Interviewer: The target is an NAD(P)H-dependent oxidoreductase from Morganellaceae: MGSLPLYNQDCDAQPPAEVLAFKQQISQADGVIFVTPEYNRSIPGVLKNALDQGSRPWGQNSWDSKPAAVIGTSAGAMGTAMAQQHLRNVLAFLNMPTLNQPEMYLQWYDGMVSADGTFSEKTGAFVQKWADAYVRFLEAHS

The starting design, our first reference, is a 68-residue minibinder: GIEIIVFLILPPEPGATRYSIRPPGEDADYTAEERRQLAFFLATVRILRPRLSRGASIDAFFLRSRRR

Where does it sit?

Designer: Its first strand pairs with the target strand around I33 and V35. Its helix sets F40 among target V35, I71, L106 and F119, and reaches target D132 through R51. Its third strand touches target F22, V46 and L47. All structures and outcomes here are computed predictions, not measurements.

Interviewer: Each variant is made from the reference, the best design so far. Is the I5M, V6L variant worse at binding?

Designer: No, they're predicted to be comparable. On the first strand, M5 keeps the backbone hydrogen bond to target V35, which needs no particular side chain. L6 retains target F34 and adds F22, without evident benefit.

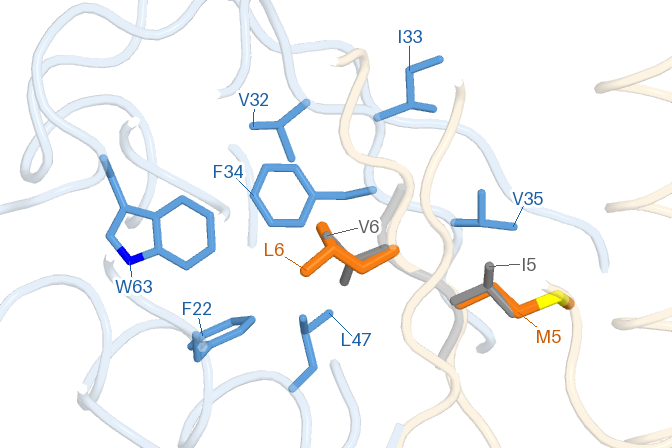
I5M and V6L near target F22, F34 and V35, with old side chains gray, new ones orange and target residues blue. In every panel, a dashed line is a polar contact in that particular model; the discussion ignores those that don't recur across predictions.

Interviewer: Would you expect R36F with R64E to destabilise the complex?

Designer: No, stability likely stays the same. In the helix, R36 lies against target W108, and phenylalanine keeps that contact while adding T73 and S74. Either flat group may suit tryptophan. Binder position 64 only grazes target V46, whichever charge it carries.

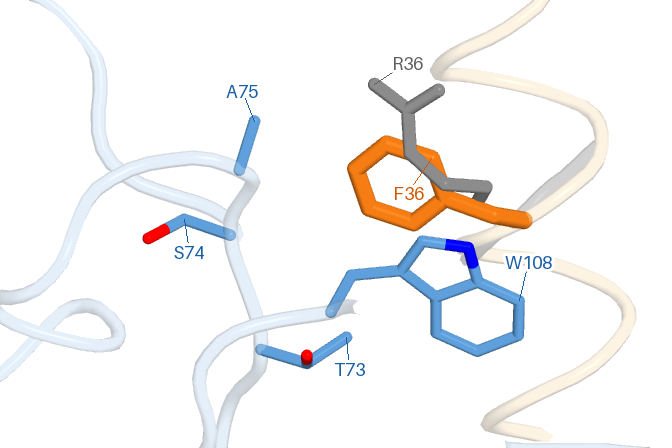
R36F beside target T73, S74 and W108.

Interviewer: Does I47N show enhanced affinity over the reference?

Designer: No, predicted affinity is comparable. This helix position loses target F119 but still meets V127 and Q128. New contacts elsewhere, including a hydrogen bond from binder R51 to target Q128, may offset the lost hydrophobic packing.

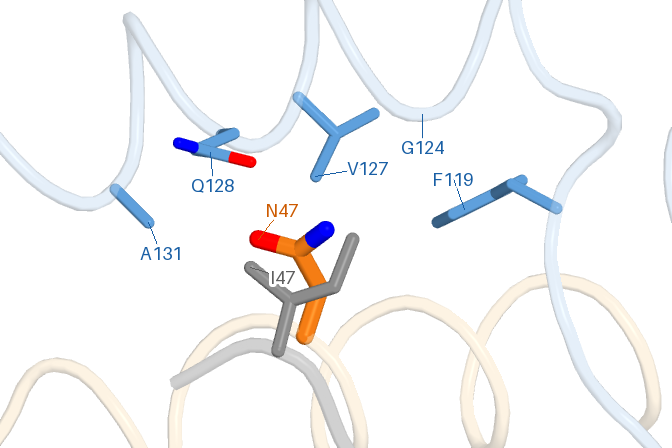
I47N near target F119, V127 and Q128.

Interviewer: Is the V6I, L63G variant a stronger or weaker binder?

Designer: Neither, it's modelled about on par. I6 keeps target F34 and adds L47. On the third strand, glycine gives up leucine's packing against target V46 and L47, so gain and loss may cancel.

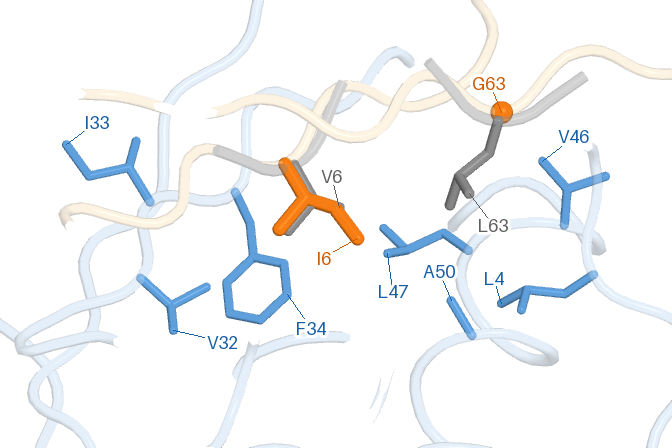
V6I and L63G around target F34, V46 and L47.

Interviewer: If we introduce L48N and R51Y, should the binder improve?

Designer: No, expect a decline. L48 rests on target W130 and A131, which the polar asparagine hardly reaches. Y51 touches target Q128 and V135, but the salt bridge to D132 is gone. Either loss along the helix could be responsible.

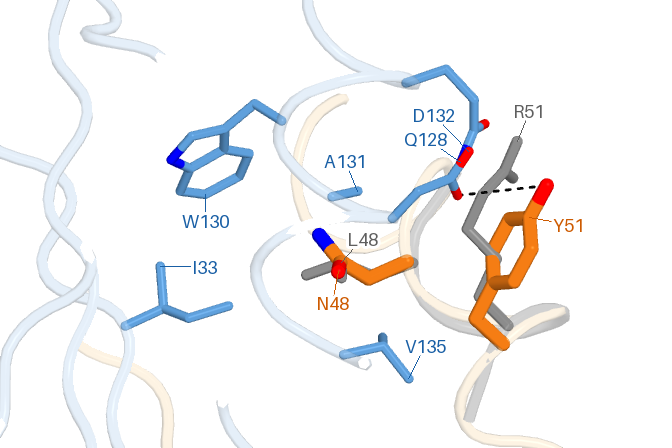
L48N and R51Y near target W130, A131, D132 and V135.

Interviewer: Is the I4Q, A43H variant worse at binding than the reference?

Designer: Yes, it's predicted to be worse. The pose shifts: I4 lies against target P37, P44, V46 and L47, whereas Q4 sits by A29 and D30, and binder F7 loses its backbone bond to target I33. In the helix, H43 adds a hydrogen bond to target G117. Glutamine may suit the hydrophobic patch poorly, though neither edit is isolated.

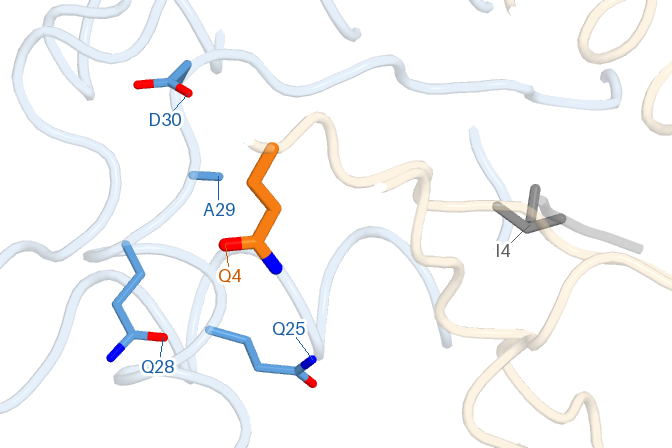
I4Q near target A29 and D30, with the old binder laid onto the new pose.

Interviewer: Would you expect L8F to destabilise the complex?

Designer: No, stability is likely unchanged. This strand residue keeps target V32 and trades Q25 and A29 for F22, I26 and W63. The ring finds aromatic neighbours, but apparently exchanges one adequate fit for another.

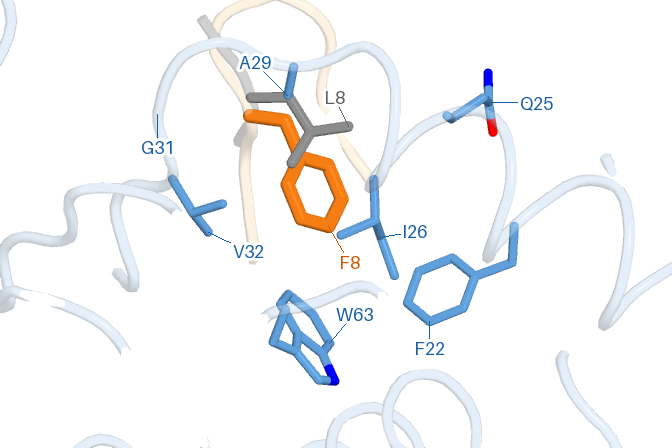
L8F among target F22, I26, V32 and W63.

Interviewer: Does A39N with R46K enhance affinity?

Designer: No, computed affinity is comparable. On the helix, N39 loosens alanine's contact with target V113. R46 hydrogen-bonds to the backbone of target D116 and G117, while lysine keeps the D116 bond and rests against G117. That may be enough for this loop.

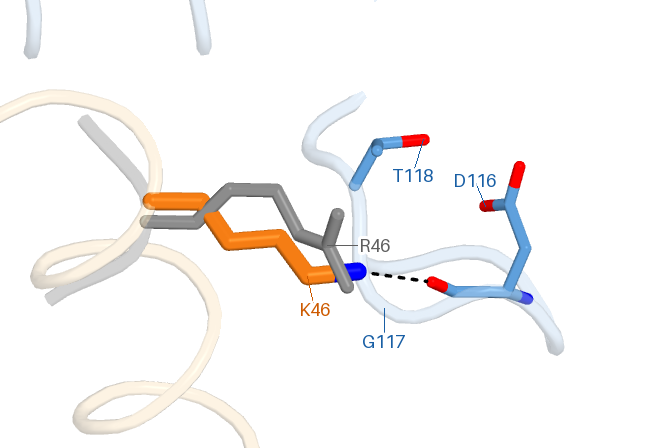
R46K beside target D116, G117 and T118.

Interviewer: Is L8F with R51Y stronger or weaker than the reference?

Designer: Neither, it's predicted to be about level. F8 now lies against target V35. Y51 gives up the salt bridge but this time hydrogen-bonds to target D132. So arginine is replaceable here, perhaps because a polar link survives.

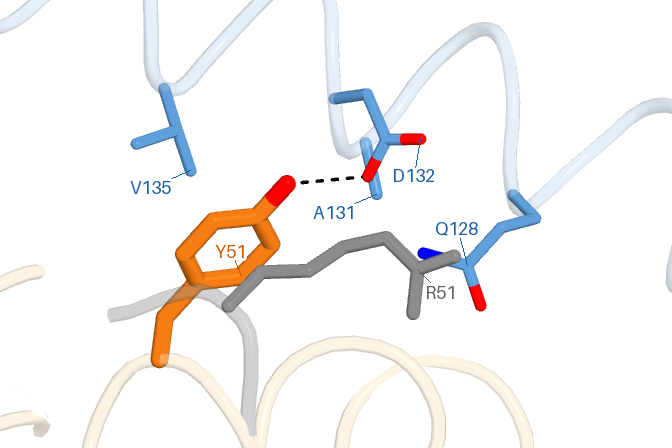
R51Y beside target D132 and V135.

Interviewer: If we introduce I9A, should we expect improvement?

Designer: Yes, improvement is expected. I9 makes backbone bonds to target D30 and G31 and touches L138. A9 instead pairs with target V35, at the other end of that strand, and nestles against P44 and L47. The smaller side chain seems to permit a different strand alignment. I9A is carried forward in the new reference.

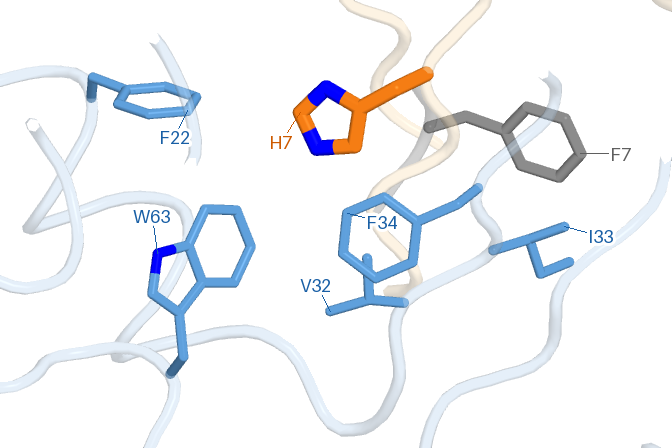
F7H near target F22, I33 and F34.

Interviewer: Step back to the starting design, before I9A. Is the F7H, A43E variant worse at binding than that?

Designer: No, they're predicted to be comparable. F7 lies against target I33 and V35, while H7 bonds to their backbones and faces F22 and F34. E43 hydrogen-bonds to the backbone of target F119, while binder R46 loses its bond to target D116. These exchanges may balance, and neither edit is kept.

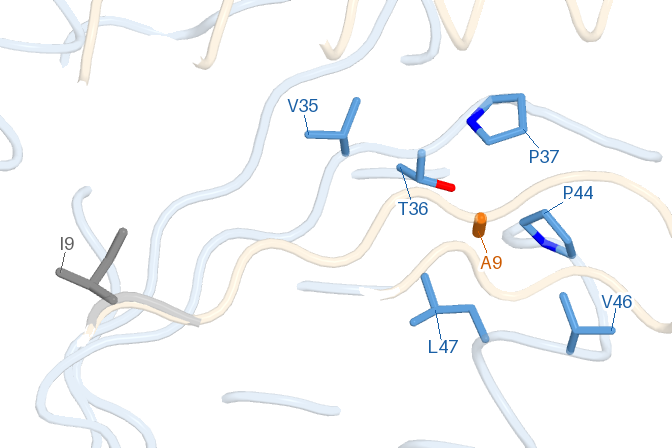
I9A near target V35, P44 and L47, with the old binder laid onto the new pose.

Interviewer: On the I9A reference, would F40Y with A43L destabilise the complex?

Designer: Yes, it's likely destabilised. Y40 keeps phenylalanine's neighbours and adds target M104, and L43 still meets target V113 and F119. But binder R46 loses target T118, and binder I47 loses target G124. Extra bulk may nudge the helix, or the hydroxyl may be costly to bury.

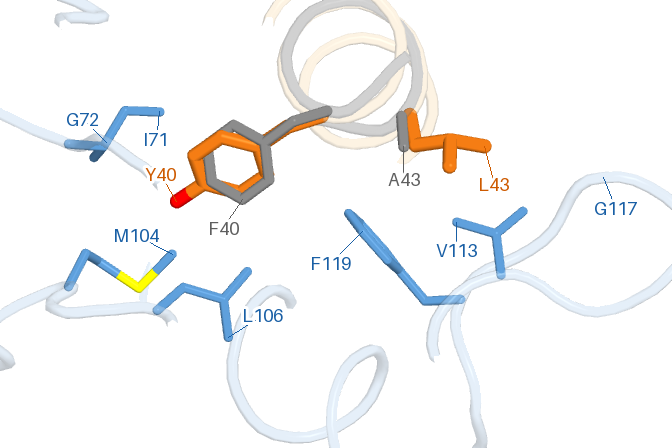
F40Y and A43L among target I71, M104, V113 and F119.

Interviewer: Does R51M show enhanced affinity?

Designer: No, predicted affinity is diminished. Methionine lies against target A131, D132 and V135 but cannot form the salt bridge. Together with the two tyrosine variants, this suggests that a polar bond to target D132 matters more than packing alone.

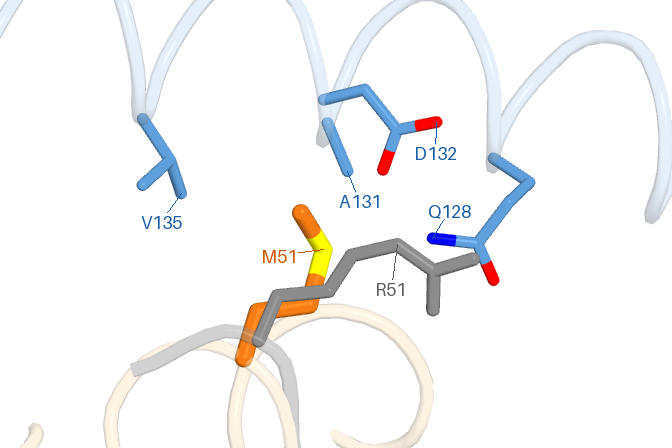
R51M beside target A131, D132 and V135.

Interviewer: Is E3D with Y19R stronger or weaker?

Designer: Neither, it's modelled on par with the reference. D3 retains the backbone bonds to target D30 and G31, though its charge sits close to that of D30. On the second strand, R19 loses tyrosine's contact with target V46. A new salt bridge between binder R66 and target E18 may compensate.

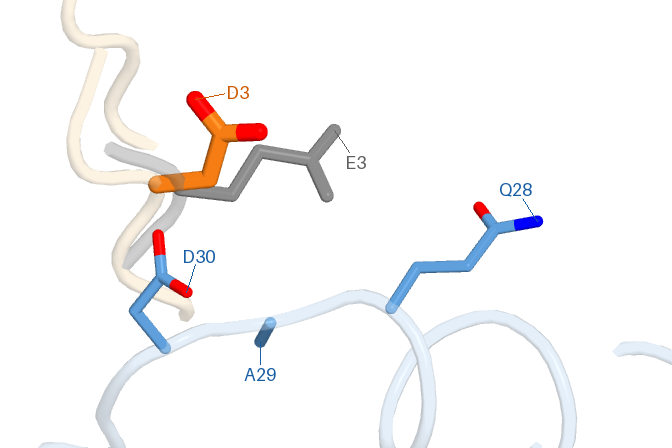
E3D near target Q28, A29 and D30.

Interviewer: Should L10F improve the binder?

Designer: No, expect no meaningful change. In this reference, L10 only skims target V46, and phenylalanine merely brushes P37, P44 and V46. A larger hydrophobic group probably offers little where it isn't buried.

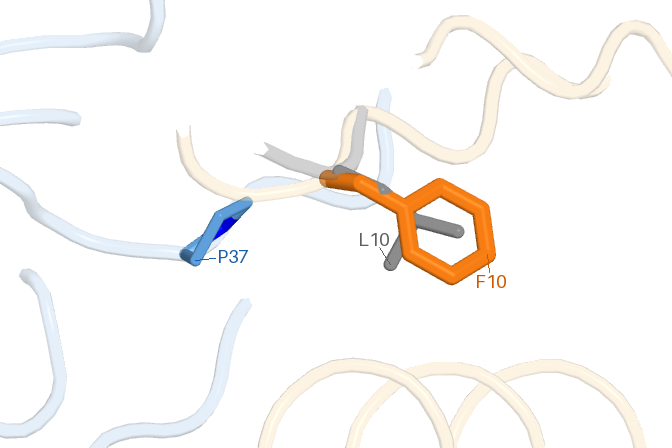
L10F near target P37.

Interviewer: Is the I5T, T44A variant worse at binding?

Designer: No, it's predicted to be better. I5 touches target Q25, I26 and A29 and pairs with G31 and I33. T5 instead rests on target F34, and binder E3 reaches target T36, suggesting another strand realignment. In the helix, position 44 moves from target W130 to F119. Neither edit can take sole credit, and both join I9A in the reference.

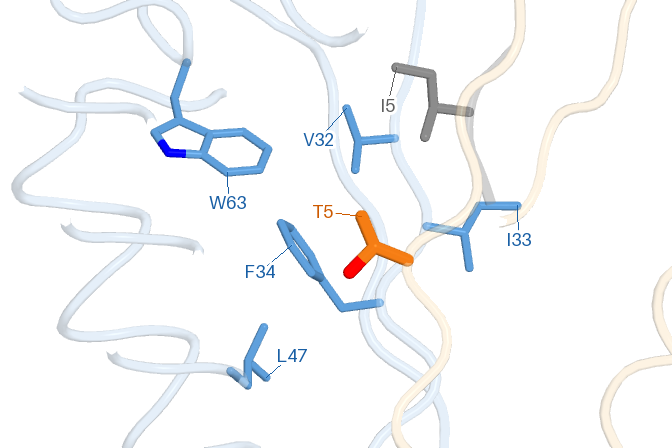
I5T near target I33 and F34, with the old binder laid onto the new pose.

Interviewer: Would you expect V6Y with A43M to destabilise the complex?

Designer: Yes, it's likely destabilised severely. In the reference, V6 pairs with and lies against target I33, while A43 fits against target V113 and F119. The variant can't be placed reliably, so there are no new contacts to interpret. Crowding is plausible, but only a guess.

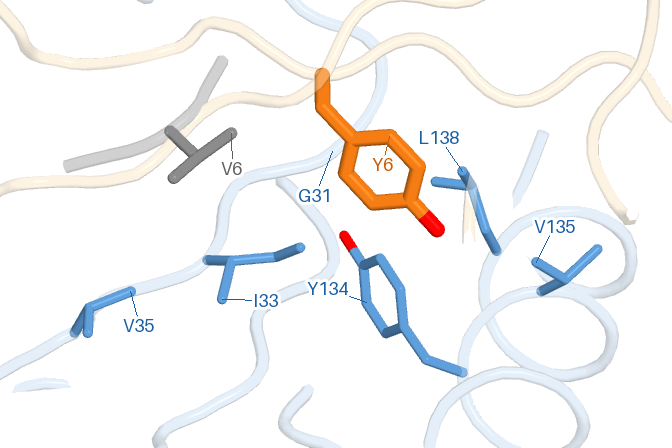
V6Y near target I33, Y134 and L138, with the variant laid onto the earlier design's pose.

Interviewer: Does F41A enhance affinity over the reference?

Designer: No, predicted affinity is greatly diminished. Its direct contacts don't explain that, since F41 scarcely reaches target V35 and alanine does rest on it. But the pose shifts: binder G1 loses its bond to target Y39, and binder E3 leaves target T36 and L47. The ring may support the binder's own fold, holding helix and strand in position.

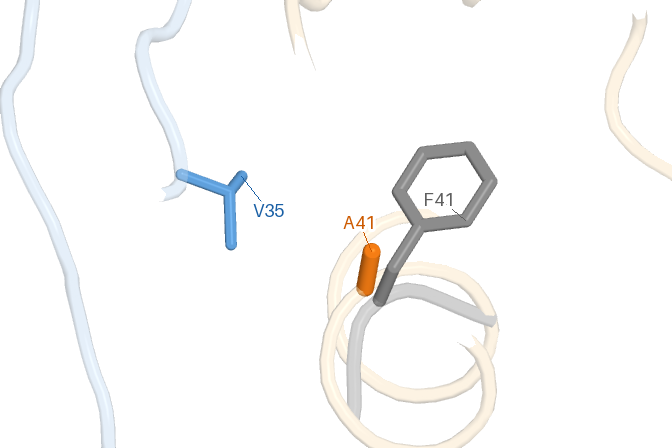
F41A beside target V35.

Interviewer: Is the E3R, F61Y variant a stronger or weaker binder?

Designer: Stronger, by prediction. The pose shifts, and position 3 leaves target T36, P37 and L47 to make backbone bonds with D30 and G31. Arginine may suit that acidic neighbourhood, though no salt bridge appears. Position 61 trades target G2, L4 and F22 for M1 and Q25, hydrogen-bonding to Q25. Binder I4 also settles against target I33, Y134 and L138. Both edits are kept, their contributions unresolved.

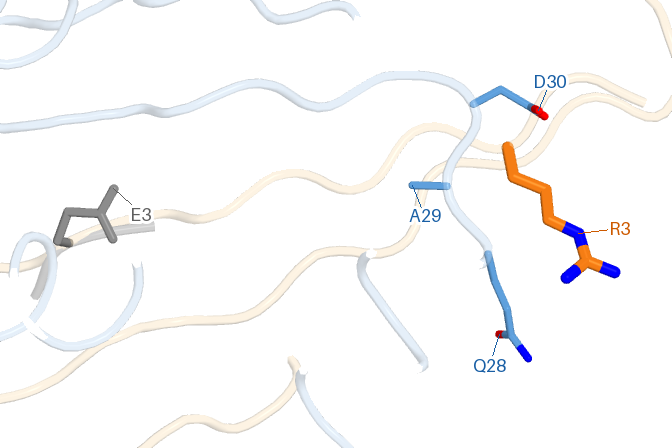
E3R near target Q28, A29 and D30, with the old binder laid onto the new pose.

Interviewer: Which design is best overall?

Designer: The one carrying E3R, I5T, I9A, T44A and F61Y, which has a confidently modelled interface and is predicted to bind far better than the start: GIRITVFLALPPEPGATRYSIRPPGEDADYTAEERRQLAFFLAAVRILRPRLSRGASIDAYFLRSRRR

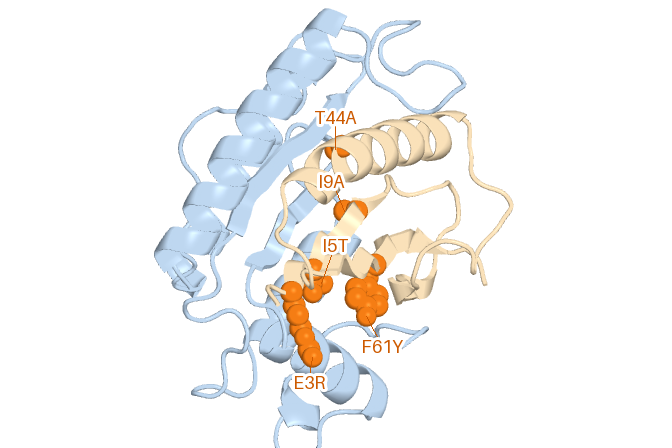
The final complex, with the target pale blue, the binder pale orange and side chains that differ from the start as orange spheres.

Interviewer: What does this target want from a binder?

Designer: The predictions favor a strand paired along target D30 to V35 through the backbones of binder R3, T5, F7 and A9, with a small side chain at 9 and hydrophobic ones at 4, 6 and 7. Binder Y19 and I21 also pair with the target's N-terminal segment, while Y61 hydrogen-bonds to target Q25.

On the helix, they favor F40 in the hydrophobic pocket, alanines at 43 and 44 against target F119, and a side chain at 51 that can form a polar bond with target D132. They argue against losing that bond or trimming binder F41, however slight its contact. Be wary of a polar residue at 4 or 48, or extra bulk at 6, 40 or 43, although those warnings come from paired edits, and leucine or isoleucine at 6 and glutamate at 43 are tolerated.